# Minibinder substitutions at the surface of an archaeal acetyltransferase

The target, an archaeal acetyltransferase: MHAKTYVAKPIVAASLKGELVVVKRQLSFYGDIDPEKGLLKLNSKTISIKGKILAFPYSSGSTVGSYIIFRMKKLGTNPKAMITLKAEPIVIIGCLIARIPLFHKVNPRFFTENSTGYFVNIKTINEKTIIETVPGEPL

The starting minibinder: MEETLEEALKQLIKYLEEHREQVEKFLLSEENMKDLFKELDDYDDENEDTEFFKEIIIELREYVKKNR

Folding the sequences together gives this model.
Amino acid sequence: MHAKTYVAKPIVAASLKGELVVVKRQLSFYGDIDPEKGLLKLNSKTISIKGKILAFPYSSGSTVGSYIIFRMKKLGTNPKAMITLKAEPIVIIGCLIARIPLFHKVNPRFFTENSTGYFVNIKTINEKTIIETVPGEPL
Amino acid sequence: MEETLEEALKQLIKYLEEHREQVEKFLLSEENMKDLFKELDDYDDENEDTEFFKEIIIELREYVKKNR
Repeated sequence: MHAKTYVAKPIVAASLKGELVVVKRQLSFYGDIDPEKGLLKLNSKTISIKGKILAFPYSSGSTVGSYIIFRMKKLGTNPKAMITLKAEPIVIIGCLIARIPLFHKVNPRFFTENSTGYFVNIKTINEKTIIETVPGEPL
Repeated sequence: MEETLEEALKQLIKYLEEHREQVEKFLLSEENMKDLFKELDDYDDENEDTEFFKEIIIELREYVKKNR
């Protein structure tokens, strides 16, 4: 029950909270995500990302990834927000067009200190975002 | 997502300017655009959605070119 706190920079700003899905290796929007169902294939598991906060360290370079992000929003299967180390242009463009909250420049330890199923509280004031994570729901 | 193209572009341009250096090179790359549009054309789902997405990309490219 020990909360952890991180600083991040918003690209598409928001204050929100939700359940965390953590990808600990490269995410392929084209290869790993079923946009029709909002499902992520992670190792041998399939995990719903619909309405959850998706964290990944970096993505592949596939240009269609921006459209897949847009497609998920169109279908209502999109994550509530995304967190990454350094947002790539494809992800930025997709999240801008789809209006999906996107935060980057978190400390890399975010990905060793957090797991899928944790809960996240995100508060953005101006150009600064504070991300708080807990193994259970925050108070 | 059912905003007019004009309303969508107004908000997008605001965000784009905040992150211009991170996305400008991608938007101005003819190779990236050719790859993207080819992949969109090959995508057999919802023609109207792919065409709307293309229009947004084209307008963002034109904005960036005009305001270099």

The binder's three helices meet a largely nonpolar site. One target helix supplies Thr63, Val64, Tyr67 and Phe70, with Arg71 and Lys74 at its end. Another supplies Pro89, Ile90, Ile92, Ile93, Leu96 and Ile97, with a strand bearing Ile11 and Val12 nearby.

All structures and outcomes here are computed, not measured. Each candidate is compared with the parent, the best design so far.

## E2R, L12F, F26Y and L36I

Consider E2R, L12F, F26Y and L36I together: predicted affinity falls sharply. In helix 1, Leu12 covers the target's Leu96 and Ile97, whereas the bulkier Phe12 only grazes Leu96. Tyr26 keeps the nonpolar contacts of Phe26 but loses target Thr63, which Ile36 still touches. Arg2 makes no lasting contact. No single substitution can be blamed.

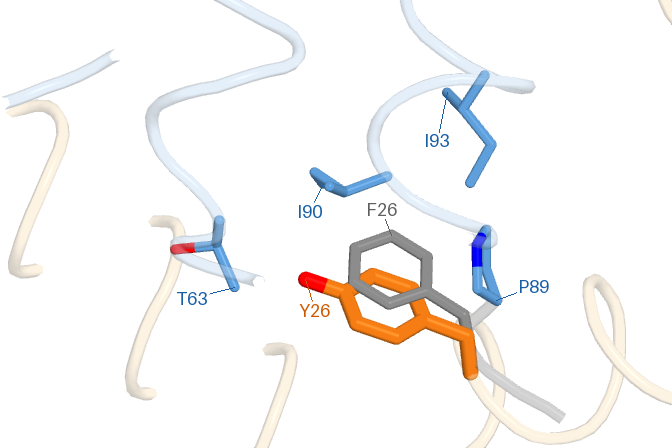
F26Y beside target Thr63, Pro89, Ile90 and Ile93, with the old side chain gray, the new one orange and target residues blue. These views use one predicted model apiece and draw its polar contacts as dashes; the description keeps to bonds found in a majority of the models.

## L16F, E39L, E46A and F52A

The predicted outcome for L16F, E39L, E46A and F52A is a loss. Leu39, in helix 2, cannot make the hydrogen bonds that Glu39 forms with target Thr63 and the Val64 backbone. Ala52, in helix 3, scarcely reaches target Phe70, where Phe52 rests. Either could contribute, while positions 16 and 46 remain peripheral.

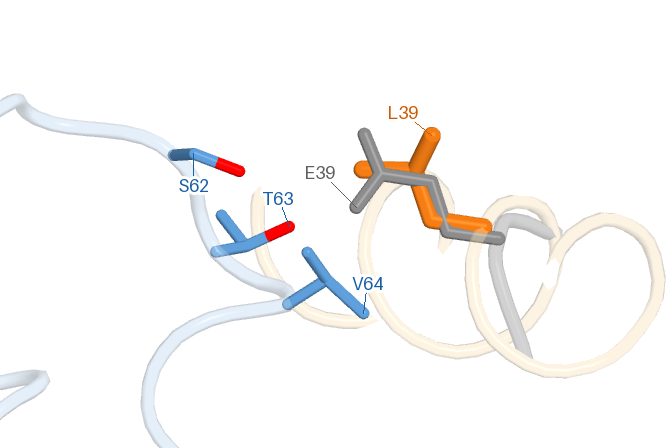
E39L beside target Ser62, Thr63 and Val64.

## E7D, A8Y, L36N and F52W

With E7D, A8Y, L36N and F52W, the binder likely ranks far below the parent. No reliable complex emerges, so the new contacts are unknown. The set makes the leucine against target Thr63 polar and enlarges the side chains near target Arg99 and Phe70.

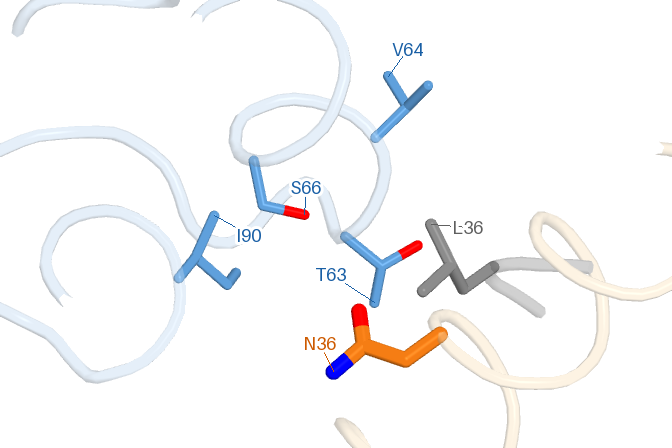
L36N, laid onto the parent's pose, with target Thr63, Val64, Ser66 and Ile90.

## H19S

The H19S variant is predicted to bind tighter than the parent, and replaces it. His19, in helix 1, lies against target Ile11 and hydrogen-bonds to its backbone; serine merely brushes that area. However, binder Tyr15 moves from target Leu96 to Pro10 and Ala13, and binder Ala8 gains Leu96. The smaller residue may let the helix settle more favorably.

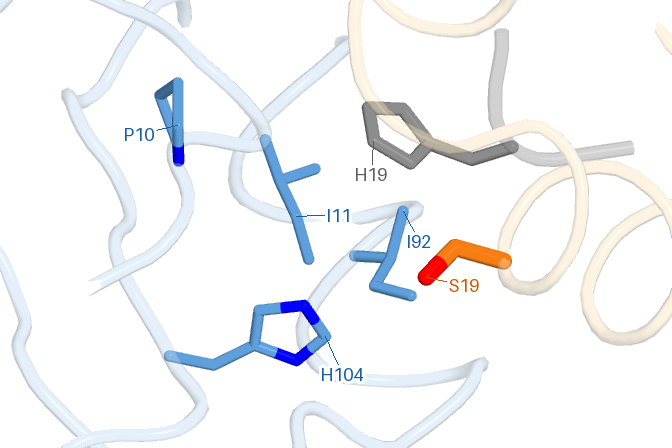
H19S among target Pro10, Ile11, Ile92 and His104.

## L12A and L36M

The binder with L12A and L36M is expected to outbind the parent, and both substitutions are carried forward. Ala12 gives up most of leucine's contact with target Leu96, while flexible Met36 keeps the contact with Thr63. Binder Asp44 gains a hydrogen bond to target Tyr67. The credit cannot be divided.

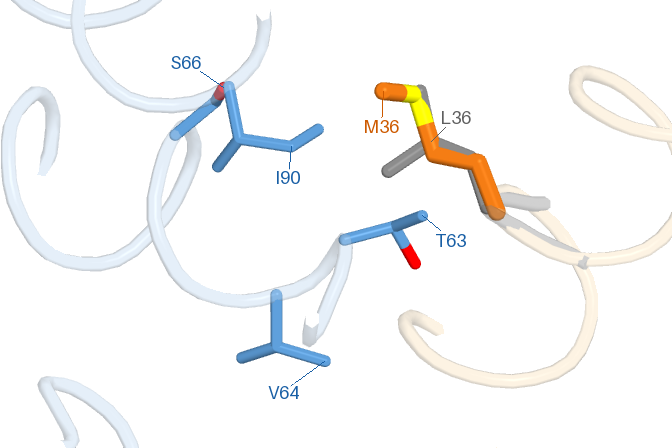
L36M beside target Thr63, Val64, Ser66 and Ile90.

## D44L

Modelled engagement of the target wanes greatly with D44L. Asp44, in the loop after helix 2, hydrogen-bonds to target Tyr67, but leucine finds no stable partner. The binder shifts, and its distant Tyr15 loses target Pro10, Ile11 and Ala13. The carboxylate may help fix the binder's orientation.

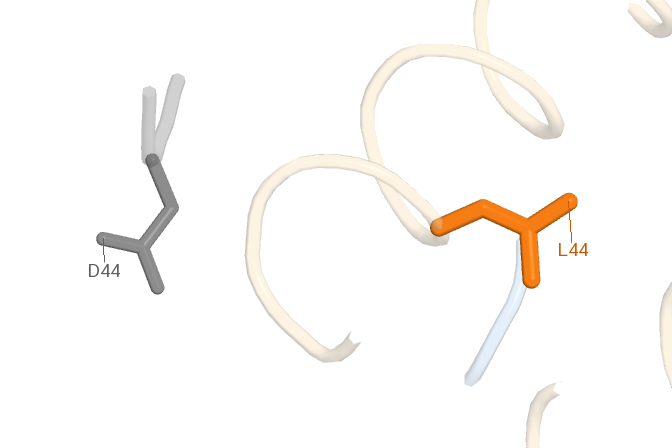
D44L, with the parent laid onto the new pose and no target residue close enough to draw.

## E18L

Consider E18L: predicted affinity is essentially unchanged, and the parent stays. Glu18, in helix 1, forms a salt bridge with target Lys105, whereas Leu18 makes no lasting contact. The bridge may be worth little, or new contacts, such as binder Ala12 with target Ile97, may offset its loss.

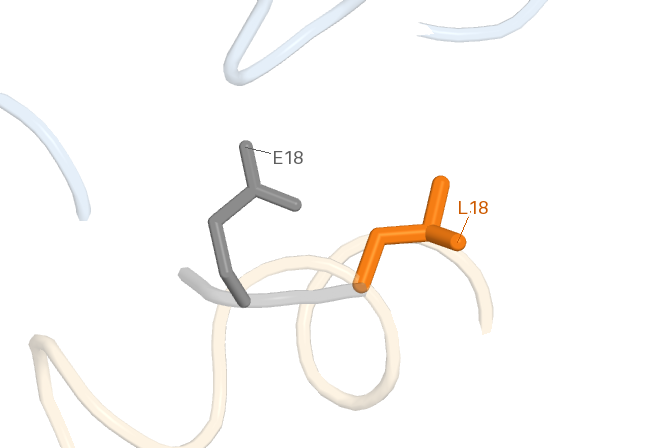
E18L, with the parent laid onto the new pose and no target residue within drawing range.

## A8V, Q11G, D35K and T50V

The predicted outcome for A8V, Q11G, D35K and T50V is a gain, and all four enter the parent. Val50, in helix 3, replaces threonine's hydroxyl with a methyl group, plausibly a better neighbor for the ring of target Tyr67. Val8, Gly11 and Lys35 touch the target only lightly, but binder Ala12, Tyr15 and Glu18 now rest on target Leu96, Val12 and Ile11, respectively. The benefit belongs to the set.

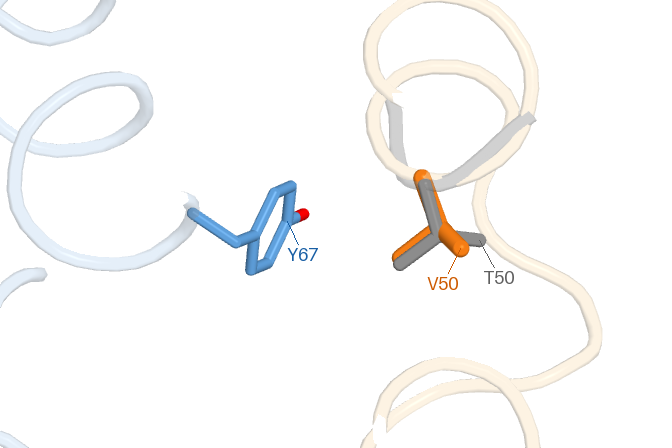
T50V beside target Tyr67.

## E3K, E39F, Y43H and F53A

With E3K, E39F, Y43H and F53A, the binder likely ranks far below the parent. Its placement is uncertain, but the parent shows what is at stake. Glu3 pairs with target Arg99, and Glu39 hydrogen-bonds to Thr63. Tyr43 covers target Tyr30, Val64, Tyr67 and Ile68, while Phe53 spans Ser66, Tyr67, Phe70 and Ile97.

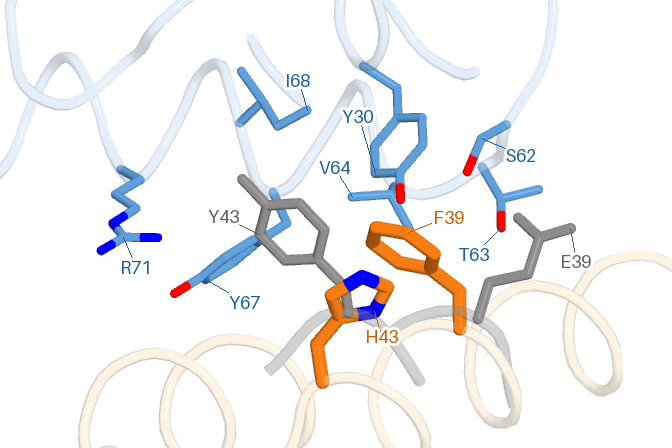
Y43H and E39F, laid onto the parent's pose, with target residues including Tyr30, Thr63, Val64 and Tyr67.

## Y15I and Q22D

The variant with Y15I and Q22D is predicted to bind much more weakly than the parent. Ile15 keeps tyrosine's contact with target Val12 and adds Leu96. The shorter Asp22 loses glutamine's hydrogen bond to the target's Ala87 backbone and its contact with Ile92. Neighboring binder residues 18 and 19 also lose their hold.

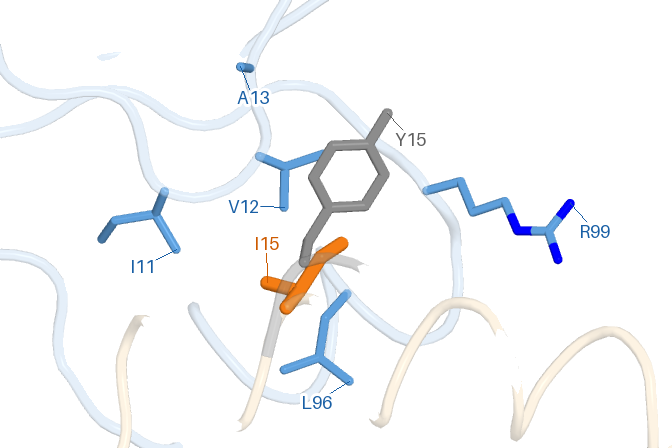
Y15I among target Ile11, Val12, Ala13, Leu96 and Arg99.

## G11S, L16I, E39V and F53Q

The binder with G11S, L16I, E39V and F53Q is expected to underperform the parent badly. No dependable pose is found. Positions 11 and 16 are marginal contacts in the parent, so likelier causes are valine's inability to hydrogen-bond to target Thr63 and a polar glutamine facing Phe70 and Ile97.

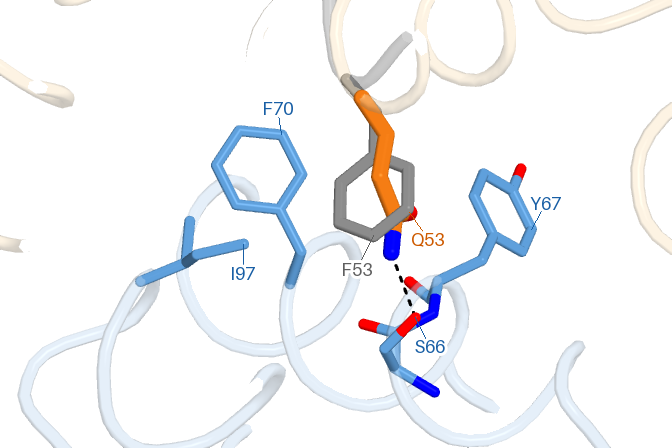
F53Q beside target Ser66, Tyr67, Phe70 and Ile97.

## A12F, L40A, F52M and F53R

Modelled engagement drops steeply with A12F, L40A, F52M and F53R, and the complex is again ill-defined. The set adds bulk against target Leu96, trims the leucine on Tyr67 and replaces both rings on Phe70, one with a charge. Burying arginine there would probably be costly.

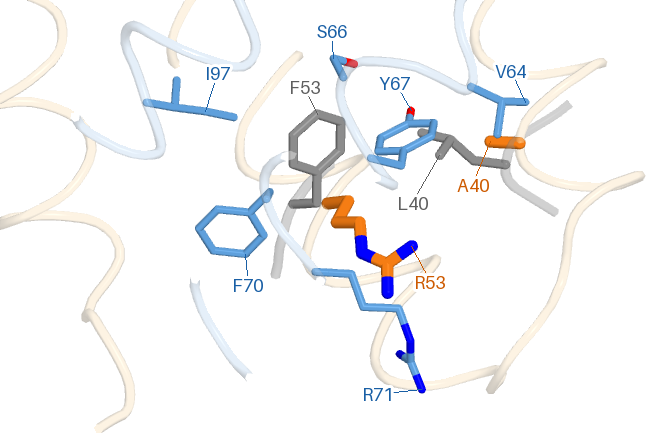
F53R and L40A with target residues including Tyr67, Phe70, Arg71 and Ile97.

## Y15R and M36L

Consider Y15R and M36L: predicted affinity is lowered. Arg15 keeps target Val12, reaches Leu96 and Arg99, and hydrogen-bonds to the Leu96 backbone. Leu36, like methionine, touches target Thr63. Yet binder residues 12, 18 and 19 lose contacts, and placing arginine beside arginine may carry an electrostatic cost.

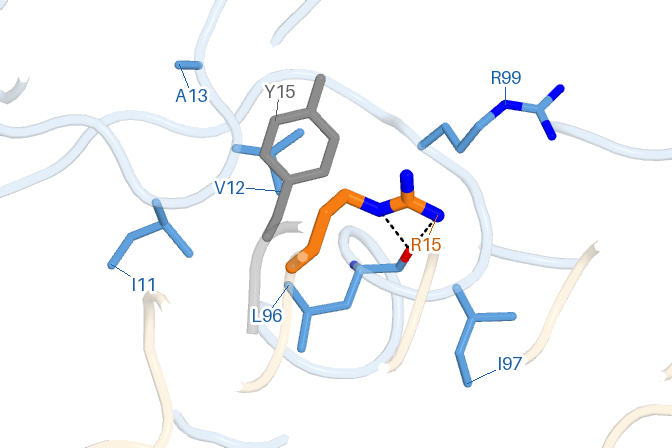
Y15R among target Ile11, Val12, Ala13, Leu96, Ile97 and Arg99.

## E2W, Y43M, D49F and F53V

The predicted outcome for E2W, Y43M, D49F and F53V is a wash, so the parent stays. Met43 loses target Ile68, and Val53 keeps only Tyr67 and Phe70. Phe49 trades aspartate's salt bridge with target Lys74 for broader contact that includes Phe70 and Arg71, while Trp2 settles on Lys74. The added rings may compensate for those removed.

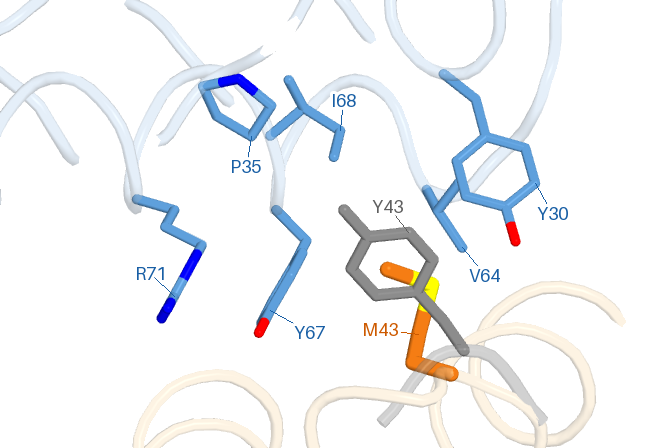
Y43M among target Tyr30, Pro35, Val64, Tyr67, Ile68 and Arg71.

## M36S

With M36S, the binder likely ranks below the parent. Serine still touches target Thr63 and even hydrogen-bonds to it, but binder Glu39 loses its bond to the Thr63 backbone, and Gln22 its bond to target Ala87. A small polar group apparently cannot replace methionine's nonpolar bulk.

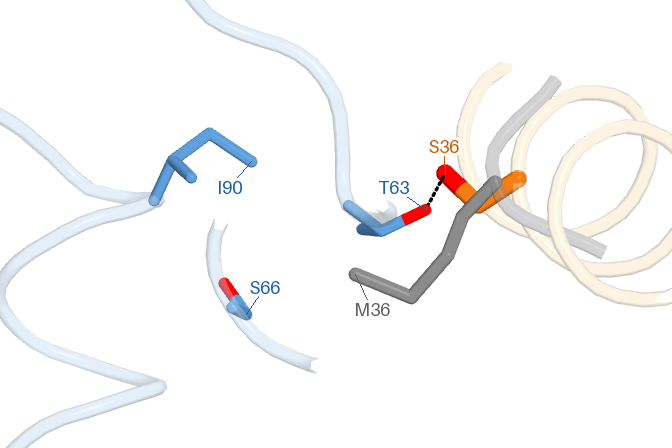
M36S beside target Thr63, Ser66 and Ile90.

## E18A and Q22D

The variant with E18A and Q22D is predicted to bind about as well as the parent, which is retained. Ala18 keeps target Ile11 and removes a negative charge near target Glu127. Asp22 again loses the Ala87 hydrogen bond. Either that loss is cheap or relieved repulsion offsets it. This points toward Y15I in the earlier pairing, without isolating it.

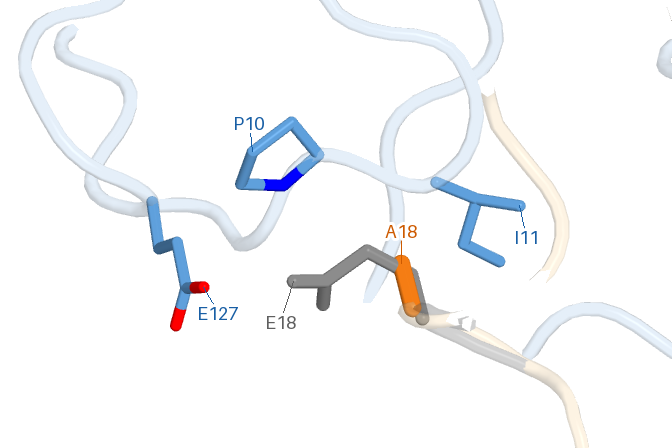
E18A beside target Pro10, Ile11 and Glu127.

## The resulting design

The best design carries A8V, Q11G, L12A, H19S, D35K, L36M and T50V. It is predicted to bind far better than the starting design, with a confidently modelled interface.

Its sequence: MEETLEEVLKGAIKYLEESREQVEKFLLSEENMKKMFKELDDYDDENEDVEFFKEIIIELREYVKKNR

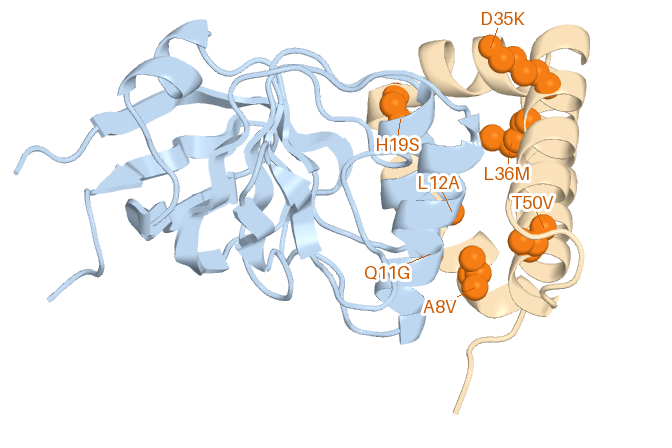
The final complex, with the target pale blue, the binder pale orange and side chains that differ from the start as orange spheres.

## What the target wants

The predictions favor nonpolar cover over both target helices. Binder Leu40, Tyr43, Val50, Phe52, Phe53 and Ile56 cover the Tyr67 and Phe70 face, while Val23, Phe26 and Leu27 cover the region around Ile93. Smaller nonpolar residues at 43 and 53 are tolerated in a candidate that adds rings elsewhere.

Along helix 1, the predictions favor serine at 19 and, less certainly, alanine at 12 and tyrosine at 15. Position 18 accepts leucine or alanine in the combinations tried. Near target Thr63, they favor methionine at 36 and the hydrogen bonds of Glu39. Asp44, which pairs with target Arg71 in the final model, is strongly preferred to leucine.

The clearest things to avoid are leucine at 44 and serine at 36. Phenylalanine at 12, nonpolar residues at 39, and alanine or polar residues at 53 also accompany predicted losses, though always alongside other substitutions.